Reading an antibody interface with FliW, edit by edit

The starting design was an antibody Fv set against FliW, a flagellar assembly factor from Campylobacterota. It met the target through all its heavy-chain CDR loops and the first and third light-chain loops. The structures and binding outcomes described here were all computed, and none was measured.

Target sequence: MQKYDVKGSILGFEDTLKVEISEIDELFSTIKDTDNEDIVFTIINPYALREYSFDLPSDIKVILGINEKSNVSVYNVVVIQKPLENSTINFLAPIVVNNDNNKIAQAVLDAKRHPDFGMTESIKSFKE

Starting design: VH: QVQLQESGPGLVKPSETLSLTCTVSGFSNFNSYVHWVRQAPGKGLEWLGVIHAQGITSYNTPFTSRLTISVDTSKNQFSLKLSSVTAADTAVYYCARSRNYYFDHWGQGTLVTVSS VL: EIVLTQSPDFQSVTPKEKVTITCRASQSKSFYFHWYQQKPDQSPKLLIKHASELASGIPSRFSGSGSGTDFTLTINSLEAEDAATYYCQQTRGLRYTFGQGTKLEIK

Predicted complex (target, then binder):
Amino acid sequence: MQKYDVKGSILGFEDTLKVEISEIDELFSTIKDTDNEDIVFTIINPYALREYSFDLPSDIKVILGINEKSNVSVYNVVVIQKPLENSTINFLAPIVVNNDNNKIAQAVLDAKRHPDFGMTESIKSFKE
Amino acid sequence: QVQLQESGPGLVKPSETLSLTCTVSGFSNFNSYVHWVRQAPGKGLEWLGVIHAQGITSYNTPFTSRLTISVDTSKNQFSLKLSSVTAADTAVYYCARSRNYYFDHWGQGTLVTVSS
Amino acid sequence: EIVLTQSPDFQSVTPKEKVTITCRASQSKSFYFHWYQQKPDQSPKLLIKHASELASGIPSRFSGSGSGTDFTLTINSLEAEDAATYYCQQTRGLRYTFGQGTKLEIK
């Protein structure tokens, strides 16, 4: 179980400073606050659903120490719904992980530069 | 400057496995997808499949049982394996890169002939 | 399952004419469309992305339009070097479909 230092804040979980990420499957993972075990939320690997290309904001690069050689992972927070395929994803606020130094941050993307990214897109909208 | 180069044998016997490599430079592993597309002589483009540098794949339905696409990010190499080939698999094979669904960089293509 | 049908399959055209190529998707969904040009013995080249946005270095005589299931590539004042095969492409999720192609020849 790998621990990560949160830089800045994660939307809706602003008091979380250190987390663990646990893989559920190729699509879903969980983030758990290591200092408050009641705080657990679900994240998704966007690259399994859609092409998800954005330029990292410069402030995120700085606080995470990211360069061209960094081992970077990207996730999005999922709001779980019933049935599961109706769960929604905020594609304008990716979670970015530098696996080389175990730092994690949430970026906020400019919606004007990403008109195809929504804040509440359902999983089923990317399936046939 | 993204560049893609296909390589591999130009001749494959029927029933064997077609194996190709795409070497990429300038590739970002979290922002890019690599595709394989083929074109039979005189025919149109046929999308075979895609891989993200982290290993997530999606295959065109007719090929799901025969096609494997893989990546070695340490070598910037993407591989295609197509098993049980027939003459119908004779084509020029391209690799291509996308970031936002459009294929903005293509390799030069390599002709693979399936013949005994 | 999704089929893109281009029209026409082939067209012989005179230089300086306006040329229109259409692409129709079998399903009306929120999809992205792209156009590619392939000259003889060359790799395809991105021409238009997201239905209407010209790719870098593409002359302004090329334009794209459309929405829903019907998309159009227009070449205003055709040039001799535009002799090529043109492909539309529909994308969403991790699915990618090409049309069958439209071959333009100059007469």
């Amino acid at each position: 179980m790998q621990k990560y230092d949160v830089k800045g804040s994660i939307l809706g979980f602003e008091d979380t400073l250190k987390v663990e990420i646990s893989e559920i499957d190729e699509l879903f993972s969980t983030i758990k606050d290591t200092d408050n075990e009641d705080i657990v939320f679900t994240i998704i690997n966007p690259y399994a659903l859609r092409e998800y290309s954005f330029d990292l904001p410069s402030d995120i690069k700085v606080i995470l120490g990211i360069n061209e050689k960094s081992n970077v992972s990207v996730y999005n927070v999922v709001v779980i719904q019933k049935p599961l395929e109706n769960s929604t994803i905020n594609f304008l606020a990716p979670i970015v992980v530098n696996n080389d130094n175990n730092k994690i941050a949430q970026a906020v993307l400019d919606a004007k530069r990403h008109p195809d990214f929504g804040m509440t897109e359902s999983i089923k909208s990317f399936k046939e | 400057q993204v560049q893609l180069q296909e390589s591999g044998p130009g001749l494959v016997k029927p029933s064997e496995t077609l194996s190709l490599t795409c070497t990429v430079s300038g590739f970002s592993n979290f922002n890019s997808y690599v595709h394989w597309v083929r074109q039979a002589p005189g025919k149109g483009l046929e999308w075979l499949g895609v891989i993200h540098a982290q290993g997530i794949t999606s295959y065109n339905t007719p090929f799901t049982s025969r096609l494997t696409i893989s990546v070695d990010t340490s070598k910037n190499q993407f591989s295609l394996k197509l098993s049980s080939v027939t003459a119908a698999d004779t084509a020029v094979y391209y690799c291509a890169r996308s970031r936002n669904y459009y294929f903005d960089h293509w390799g030069q293509g390599t002709l693979v002939t399936v013949s005994s | 399952e999704i089929v893109l049908t281009q029209s026409p399959d082939f067209q012989s055209v005179t230089p300086k004419e306006k040329v229109t190529i259409t692409c129709r998707a079998s399903q009306s969904k929120s999809f992205y469309f792209h156009w590619y040009q392939q000259k003889p013995d060359q790799s395809p080249k991105l021409l238009i992305k997201h239905a209407s946005e010209l790719a870098s270095g593409i002359p302004s005589r090329f334009s794209g339009s459309g929405s829903g299931t019907d998309f159009t590539l227009t070449i205003n004042s055709l040039e001799a070097e535009d002799a090529a095969t043109y492909y539309c492409q529909q994308t969403r999720g991790l699915r990618y479909t090409f049309g069958q192609g439209t071959k333009l020849e100059i007469k």

Numbering is sequential along each chain and follows no antibody scheme. Much of the interface gathered around Y47 and E51 of FliW. Heavy-chain Y33, H52, Q54 and I56 lay against target Y47, while heavy-chain S98, N100 and Y101 and light-chain Y96 hydrogen-bonded to target E51. On one flank, heavy-chain F30 rested on target L56 and V72. On the other, the light chain reached target D116, S125, F126 and E128. Each variant was built on the best design so far and compared with it.

The first variant combined heavy-chain R99Y with light-chain R95Q. Heavy-chain R99 had formed a salt bridge with target D55 and used its backbone to bond to target S53, and light-chain R95 had formed a salt bridge with target E128. Should the binder carry both edits, the prediction ran, its affinity would rise. The new tyrosine lay against S53 and hydrogen-bonded to D55, whereas the glutamine made no lasting contact. Apparently neither salt bridge was essential, perhaps because exposed charges are already well served by water. Both edits were carried forward.

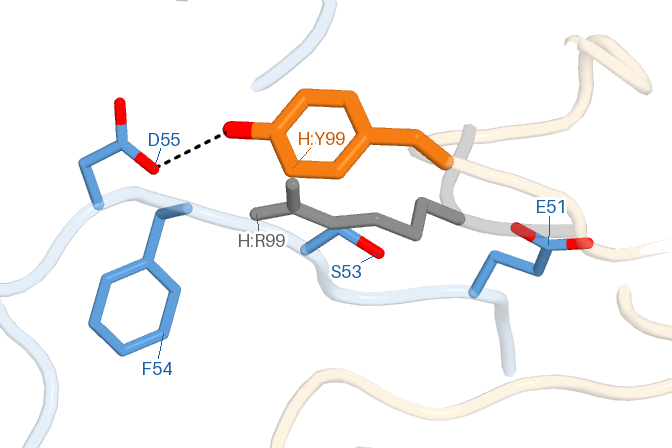
Heavy-chain R99Y beside target E51, S53, F54 and D55, with the old side chain gray, the new one orange and target residues blue. Dashes in these pictures mark polar contacts in a single prediction; the description keeps to bonds found in a majority of the models.

Next came heavy-chain S98L and light-chain F31T. The serine had hydrogen-bonded to target E51, and the phenylalanine had no consistent partner. For the binder carrying these edits, predicted association was strongly disfavored relative to the best design so far. No reliable placement on FliW emerged. Leucine's side chain cannot donate a hydrogen bond and may have crowded the glutamate, although the light-chain edit could also have contributed.

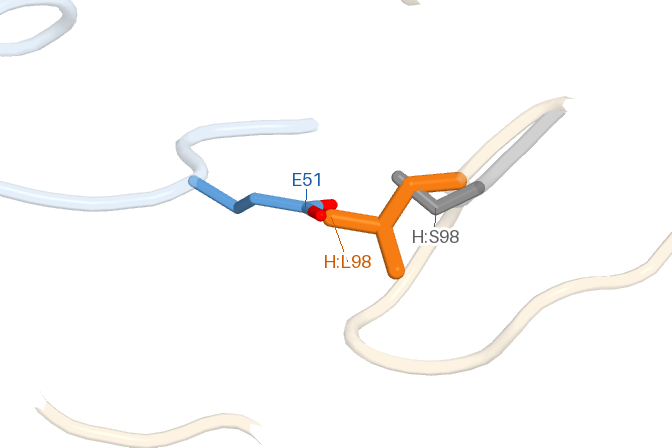
Heavy-chain S98L near target E51, with the variant laid onto the earlier design's pose.

Heavy-chain H52I was paired with light-chain G93W. The histidine had rested against target Y47, while the glycine only grazed target L49, R50, E51 and F126. Modelled engagement of the target by this variant waned sharply, and its bound position was uncertain. Plausibly Y47 missed the flat histidine ring, or the light-chain loop had no room for tryptophan.

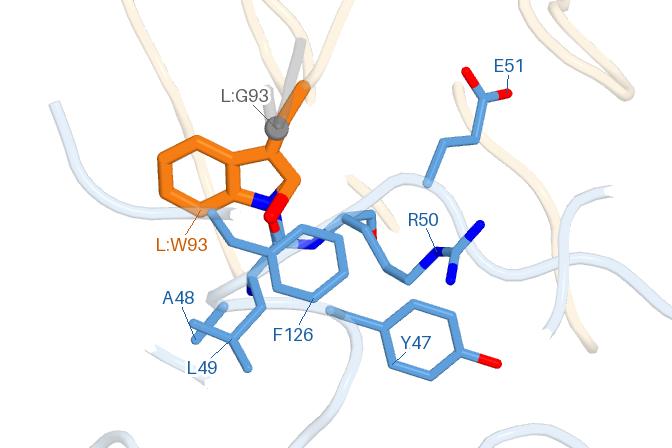
Light-chain G93W with target Y47, A48, L49, R50, E51 and F126.

Consider heavy-chain H52Y with light-chain G93F, which again replaced the histidine beside target Y47 and the glycine near target F126. This pair was predicted to worsen binding greatly, and it yielded no trustworthy complex. Keeping a ring at heavy-chain 52 was therefore no remedy in this combination. Both variants put bulk where glycine had been, suggesting a need for space or backbone flexibility, but neither tested that alone.

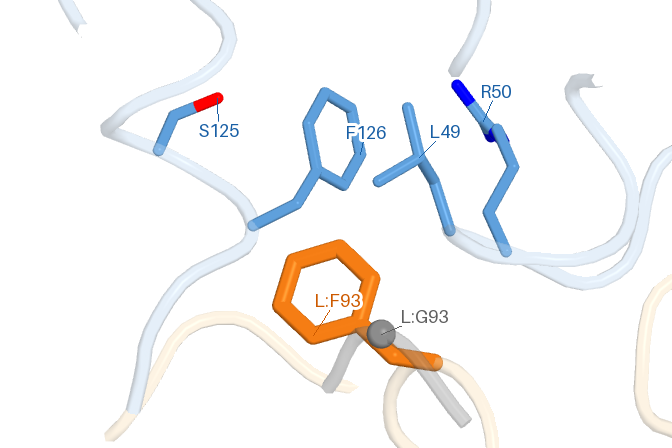
Light-chain G93F with target L49, R50, S125 and F126.

Another variant carried heavy-chain I56R and S98N. The isoleucine had touched target E26, Y47 and A48, and the serine had bonded to target E51. Computed affinity after these edits stood far below that of the best design so far. The arginine residue bonded to the backbone of target Y47 and L49, and the asparagine still reached E51, but the antibody shifted. Heavy-chain Q54 lost its bond to the backbone of target V72, and heavy-chain N100 its backbone bond to E51. The new bonds probably did not repay the disturbed fit.

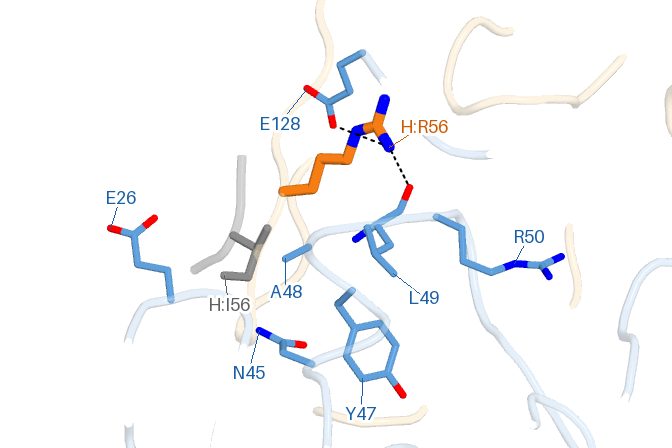
Heavy-chain I56R among target E26, N45, Y47, A48, L49, R50 and E128.

Light-chain L94V and Y96H changed a leucine that spanned target A48 through E51 and a tyrosine that both touched and hydrogen-bonded to E51. Compared with the best design so far, the pair was predicted to reduce affinity substantially. Valine reached only target R50. Histidine kept a bond to E51, but heavy-chain N100 lost its own. The smaller side chains seemed to leave this target segment poorly covered.

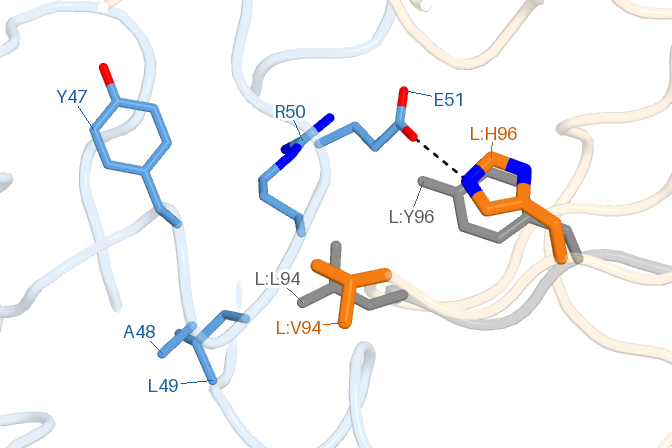
Light-chain L94V and Y96H with target Y47, A48, L49, R50 and E51.

Heavy-chain N31Y and N100Y followed. N31 had touched target S53 and bonded to the backbone of target F54, while the backbone of N100 had bonded to target E51. Should the binder carry both tyrosines, its affinity was expected to fall steeply. Yet heavy-chain Y31 bonded to target S53, F54 and L56, and heavy-chain Y100 reached target S53 and F117. Meanwhile, the bond from position 100 to E51 disappeared, and heavy-chain Y101 came away from target R50. Added contacts at the edge apparently could not offset losses at the center.

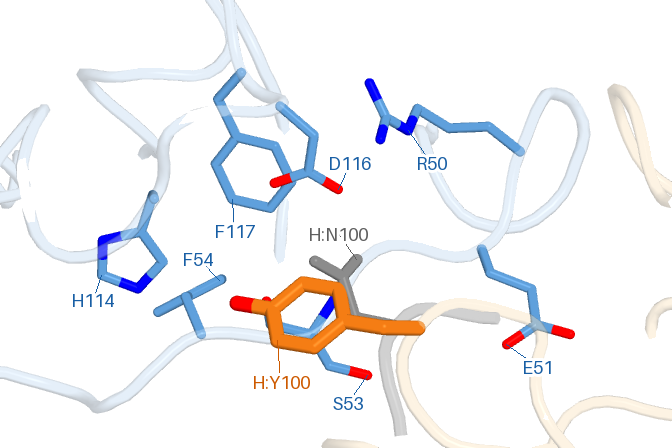
Heavy-chain N100Y with target R50, E51, S53, F54, H114, D116 and F117.

The next variant joined heavy-chain F30W to light-chain F31S. Heavy-chain F30 had nestled against target F54, L56 and V72, with its backbone bonded to target Y47, while light-chain F31 had no regular contact. For the binder carrying these edits, predicted association was about on par with the best design so far. Tryptophan kept the backbone bond and covered target F54, V72 and V74, and the serine found no steady partner. This hydrophobic patch seemed to accept either large aromatic side chain. With no clear gain, the edits were not retained.

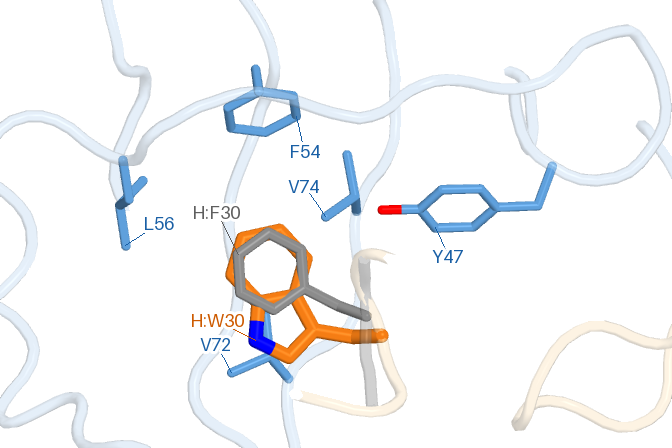
Heavy-chain F30W with target Y47, F54, L56, V72 and V74.

Heavy-chain F30V altered the same residue on the hydrophobic patch, this time alongside light-chain G93H at the glycine that skimmed target L49 through E51 and F126. Predicted engagement by this variant weakened greatly. Valine touched target F54, L56 and V74 but lacked the backbone bond to Y47, and histidine merely brushed target E128. Although neighbors picked up contacts, heavy-chain Q54 lost its bond to target V72, heavy-chain Y101 left target R50, and light-chain Y32 no longer lay against target D116. Either the missing ring or the replaced glycine could have unsettled the interface.

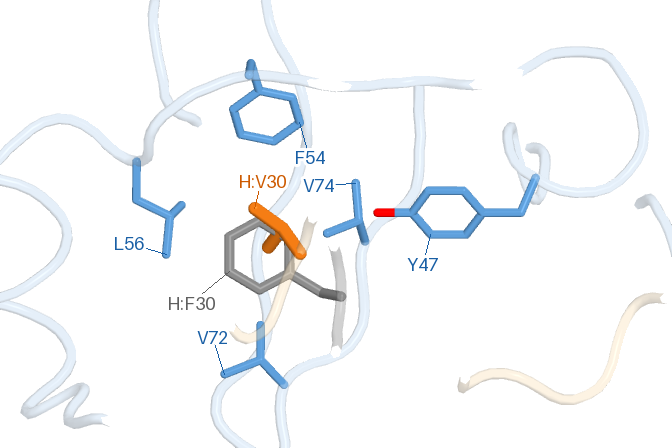
Heavy-chain F30V with target Y47, F54, L56, V72 and V74.

Consider next heavy-chain I56V with light-chain Y96K, replacing the isoleucine against target E26, Y47 and A48 and the tyrosine bonded to target E51. These edits made computed binding much worse. Valine retained Y47 and A48, and lysine formed a salt bridge with E51. However, heavy-chain N100 lost its bond to E51, and heavy-chain Y101 lost its bond to that glutamate's backbone. A complementary charge seemed a poor substitute for well-aligned hydrogen bonds, though the shorter valine may have shared the blame.

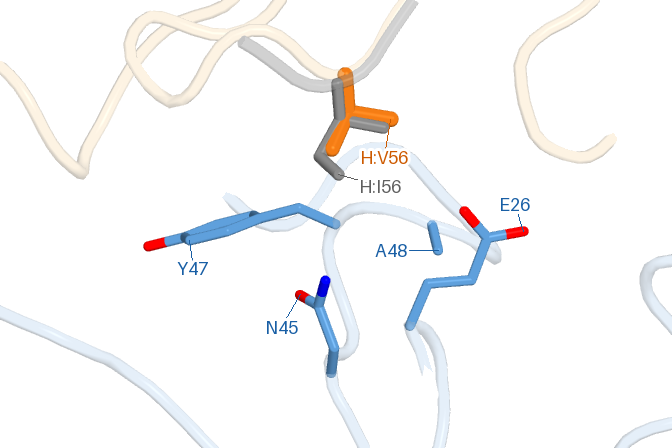
Heavy-chain I56V with target E26, N45, Y47 and A48.

Heavy-chain Y33V came with light-chain L94D. The tyrosine had lain against target Y47 and E51 and bonded to the backbone of target Y52, and the leucine had covered target A48 through E51. Predicted affinity after these edits stood far below that of the best design so far. The variant could not be placed with confidence. Removing the ring probably cost packing, and the aspartate may have been repelled by E51.

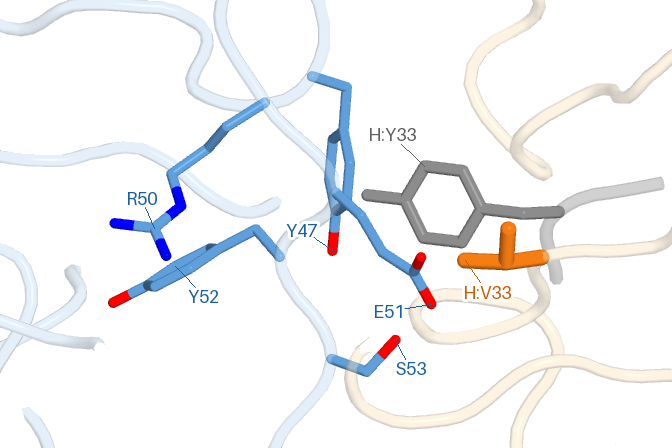
Heavy-chain Y33V with target Y47, R50, E51, Y52 and S53.

Heavy-chain Y33F and Y99S changed that same tyrosine, which touched target Y47, E51 and Y52, and the one that contacted target S53 and D55. Compared with the best design so far, they were predicted to enhance affinity. Phenylalanine kept the packing against Y47 and E51 while giving up the bond to Y52, and the serine's backbone bonded to E51. Heavy-chain F30 and N31 settled against Y47, and N31 bonded to S53, although earlier hydrogen bonds to target Y47, F54 and V72 were lost. The ring at position 33 thus seemed more important than its hydroxyl, and a small residue at 99 may have let the loop fit around E51. Neither edit could be credited alone, and both were carried forward.

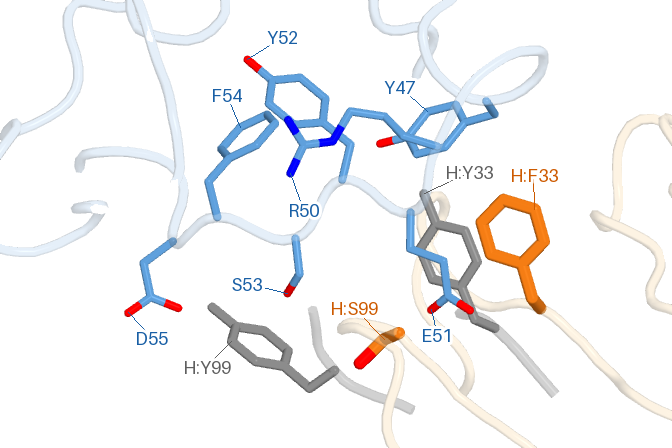
Heavy-chain Y33F and Y99S with target Y47 and R50 through D55.

On this background, heavy-chain N100H was paired with light-chain G93L. The asparagine had bonded through its backbone to target E51, and the glycine still lay just within reach of target L49 through E51 and F126. Should the binder carry these edits, its affinity was predicted to fall. Histidine preserved the backbone bond, and leucine pressed against target F126 and E128. Contacts around target Y47 rearranged, and light-chain Y32 lost a hydrogen bond to target D116. These mixed gains and losses did not clearly explain the decline.

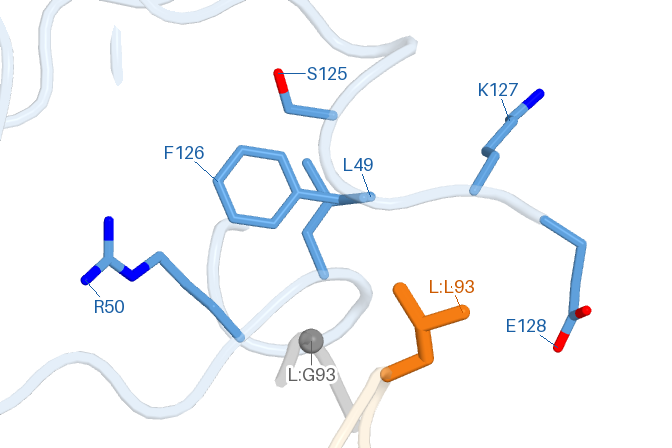
Light-chain G93L with target L49, R50 and S125 through E128.

Heavy-chain N31S and S98K replaced an asparagine that contacted target Y47 and S53 and the serine bonded to target E51. For the binder carrying them, modelled association was heavily disfavored relative to the best design so far. The new serine touched only S53. Lysine made a salt bridge with E51, but the backbones of heavy-chain S99 and N100 both let go of it. As at light-chain 96, a lysine may have gained its ion pair at the expense of the surrounding network.

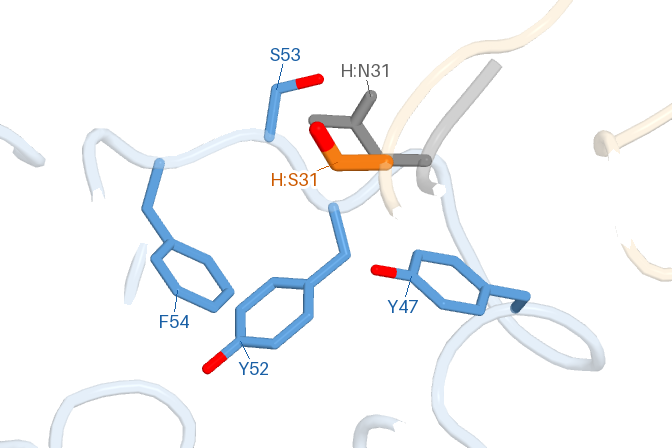
Heavy-chain N31S with target Y47, Y52, S53 and F54.

Heavy-chain S99Y was combined with light-chain R92Y. The serine's backbone had bonded to target E51, while the arginine had bonded to the backbone of target S125 and leaned on target E128. Computed engagement by this variant dropped sharply. The heavy-chain tyrosine touched target S53 and the light-chain tyrosine touched E128, but neither kept its predecessor's hydrogen bond. Since heavy-chain Y99 had belonged to an earlier improvement, losing the arginine may have accounted for much of the drop, although that edit was never isolated.

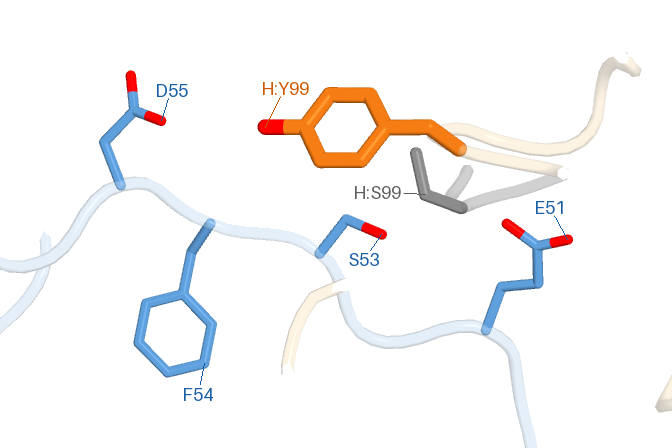
Heavy-chain S99Y with target E51, S53, F54 and D55.

The best design overall was the variant that introduced heavy-chain Y33F and Y99S. It differed from the start by heavy-chain Y33F and R99S and light-chain R95Q. It was predicted to bind far better than the starting design, and its interface was modelled with confidence.

Final design: VH: QVQLQESGPGLVKPSETLSLTCTVSGFSNFNSFVHWVRQAPGKGLEWLGVIHAQGITSYNTPFTSRLTISVDTSKNQFSLKLSSVTAADTAVYYCARSSNYYFDHWGQGTLVTVSS VL: EIVLTQSPDFQSVTPKEKVTITCRASQSKSFYFHWYQQKPDQSPKLLIKHASELASGIPSRFSGSGSGTDFTLTINSLEAEDAATYYCQQTRGLQYTFGQGTKLEIK

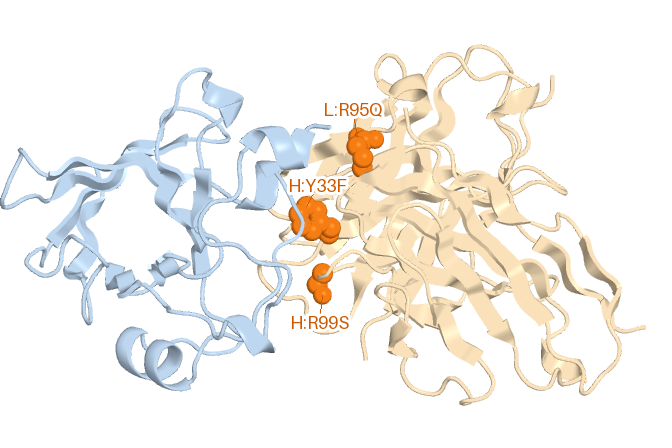
The whole final complex, with FliW pale blue, the binder pale orange and side chains that differ from the start as orange spheres.

Because edits came in pairs, the preferences of single positions remain inferences. Above all, the predictions favored neutral hydrogen bonds around target E51, supplied by a small serine at heavy-chain 98, the backbone of heavy-chain S99, N100 and Y101, and tyrosine at light-chain 96. Along target Y47 through R50, they favored close packing from heavy-chain F33, H52 and I56 and light-chain L94. The patch around target F54, V72 and V74 suited a large aromatic residue at heavy-chain 30. At the edges, the favored design kept heavy-chain N31 by target S53, light-chain Y32 by target D116 and light-chain R92 by target S125.

The predictions argued against enlarging heavy-chain S98 or light-chain G93, shortening the main hydrophobic side chains, and offering E51 a lysine. On this surface they favored keeping the central hydrogen bonds and packing intact over adding salt bridges or extra contacts at the rim.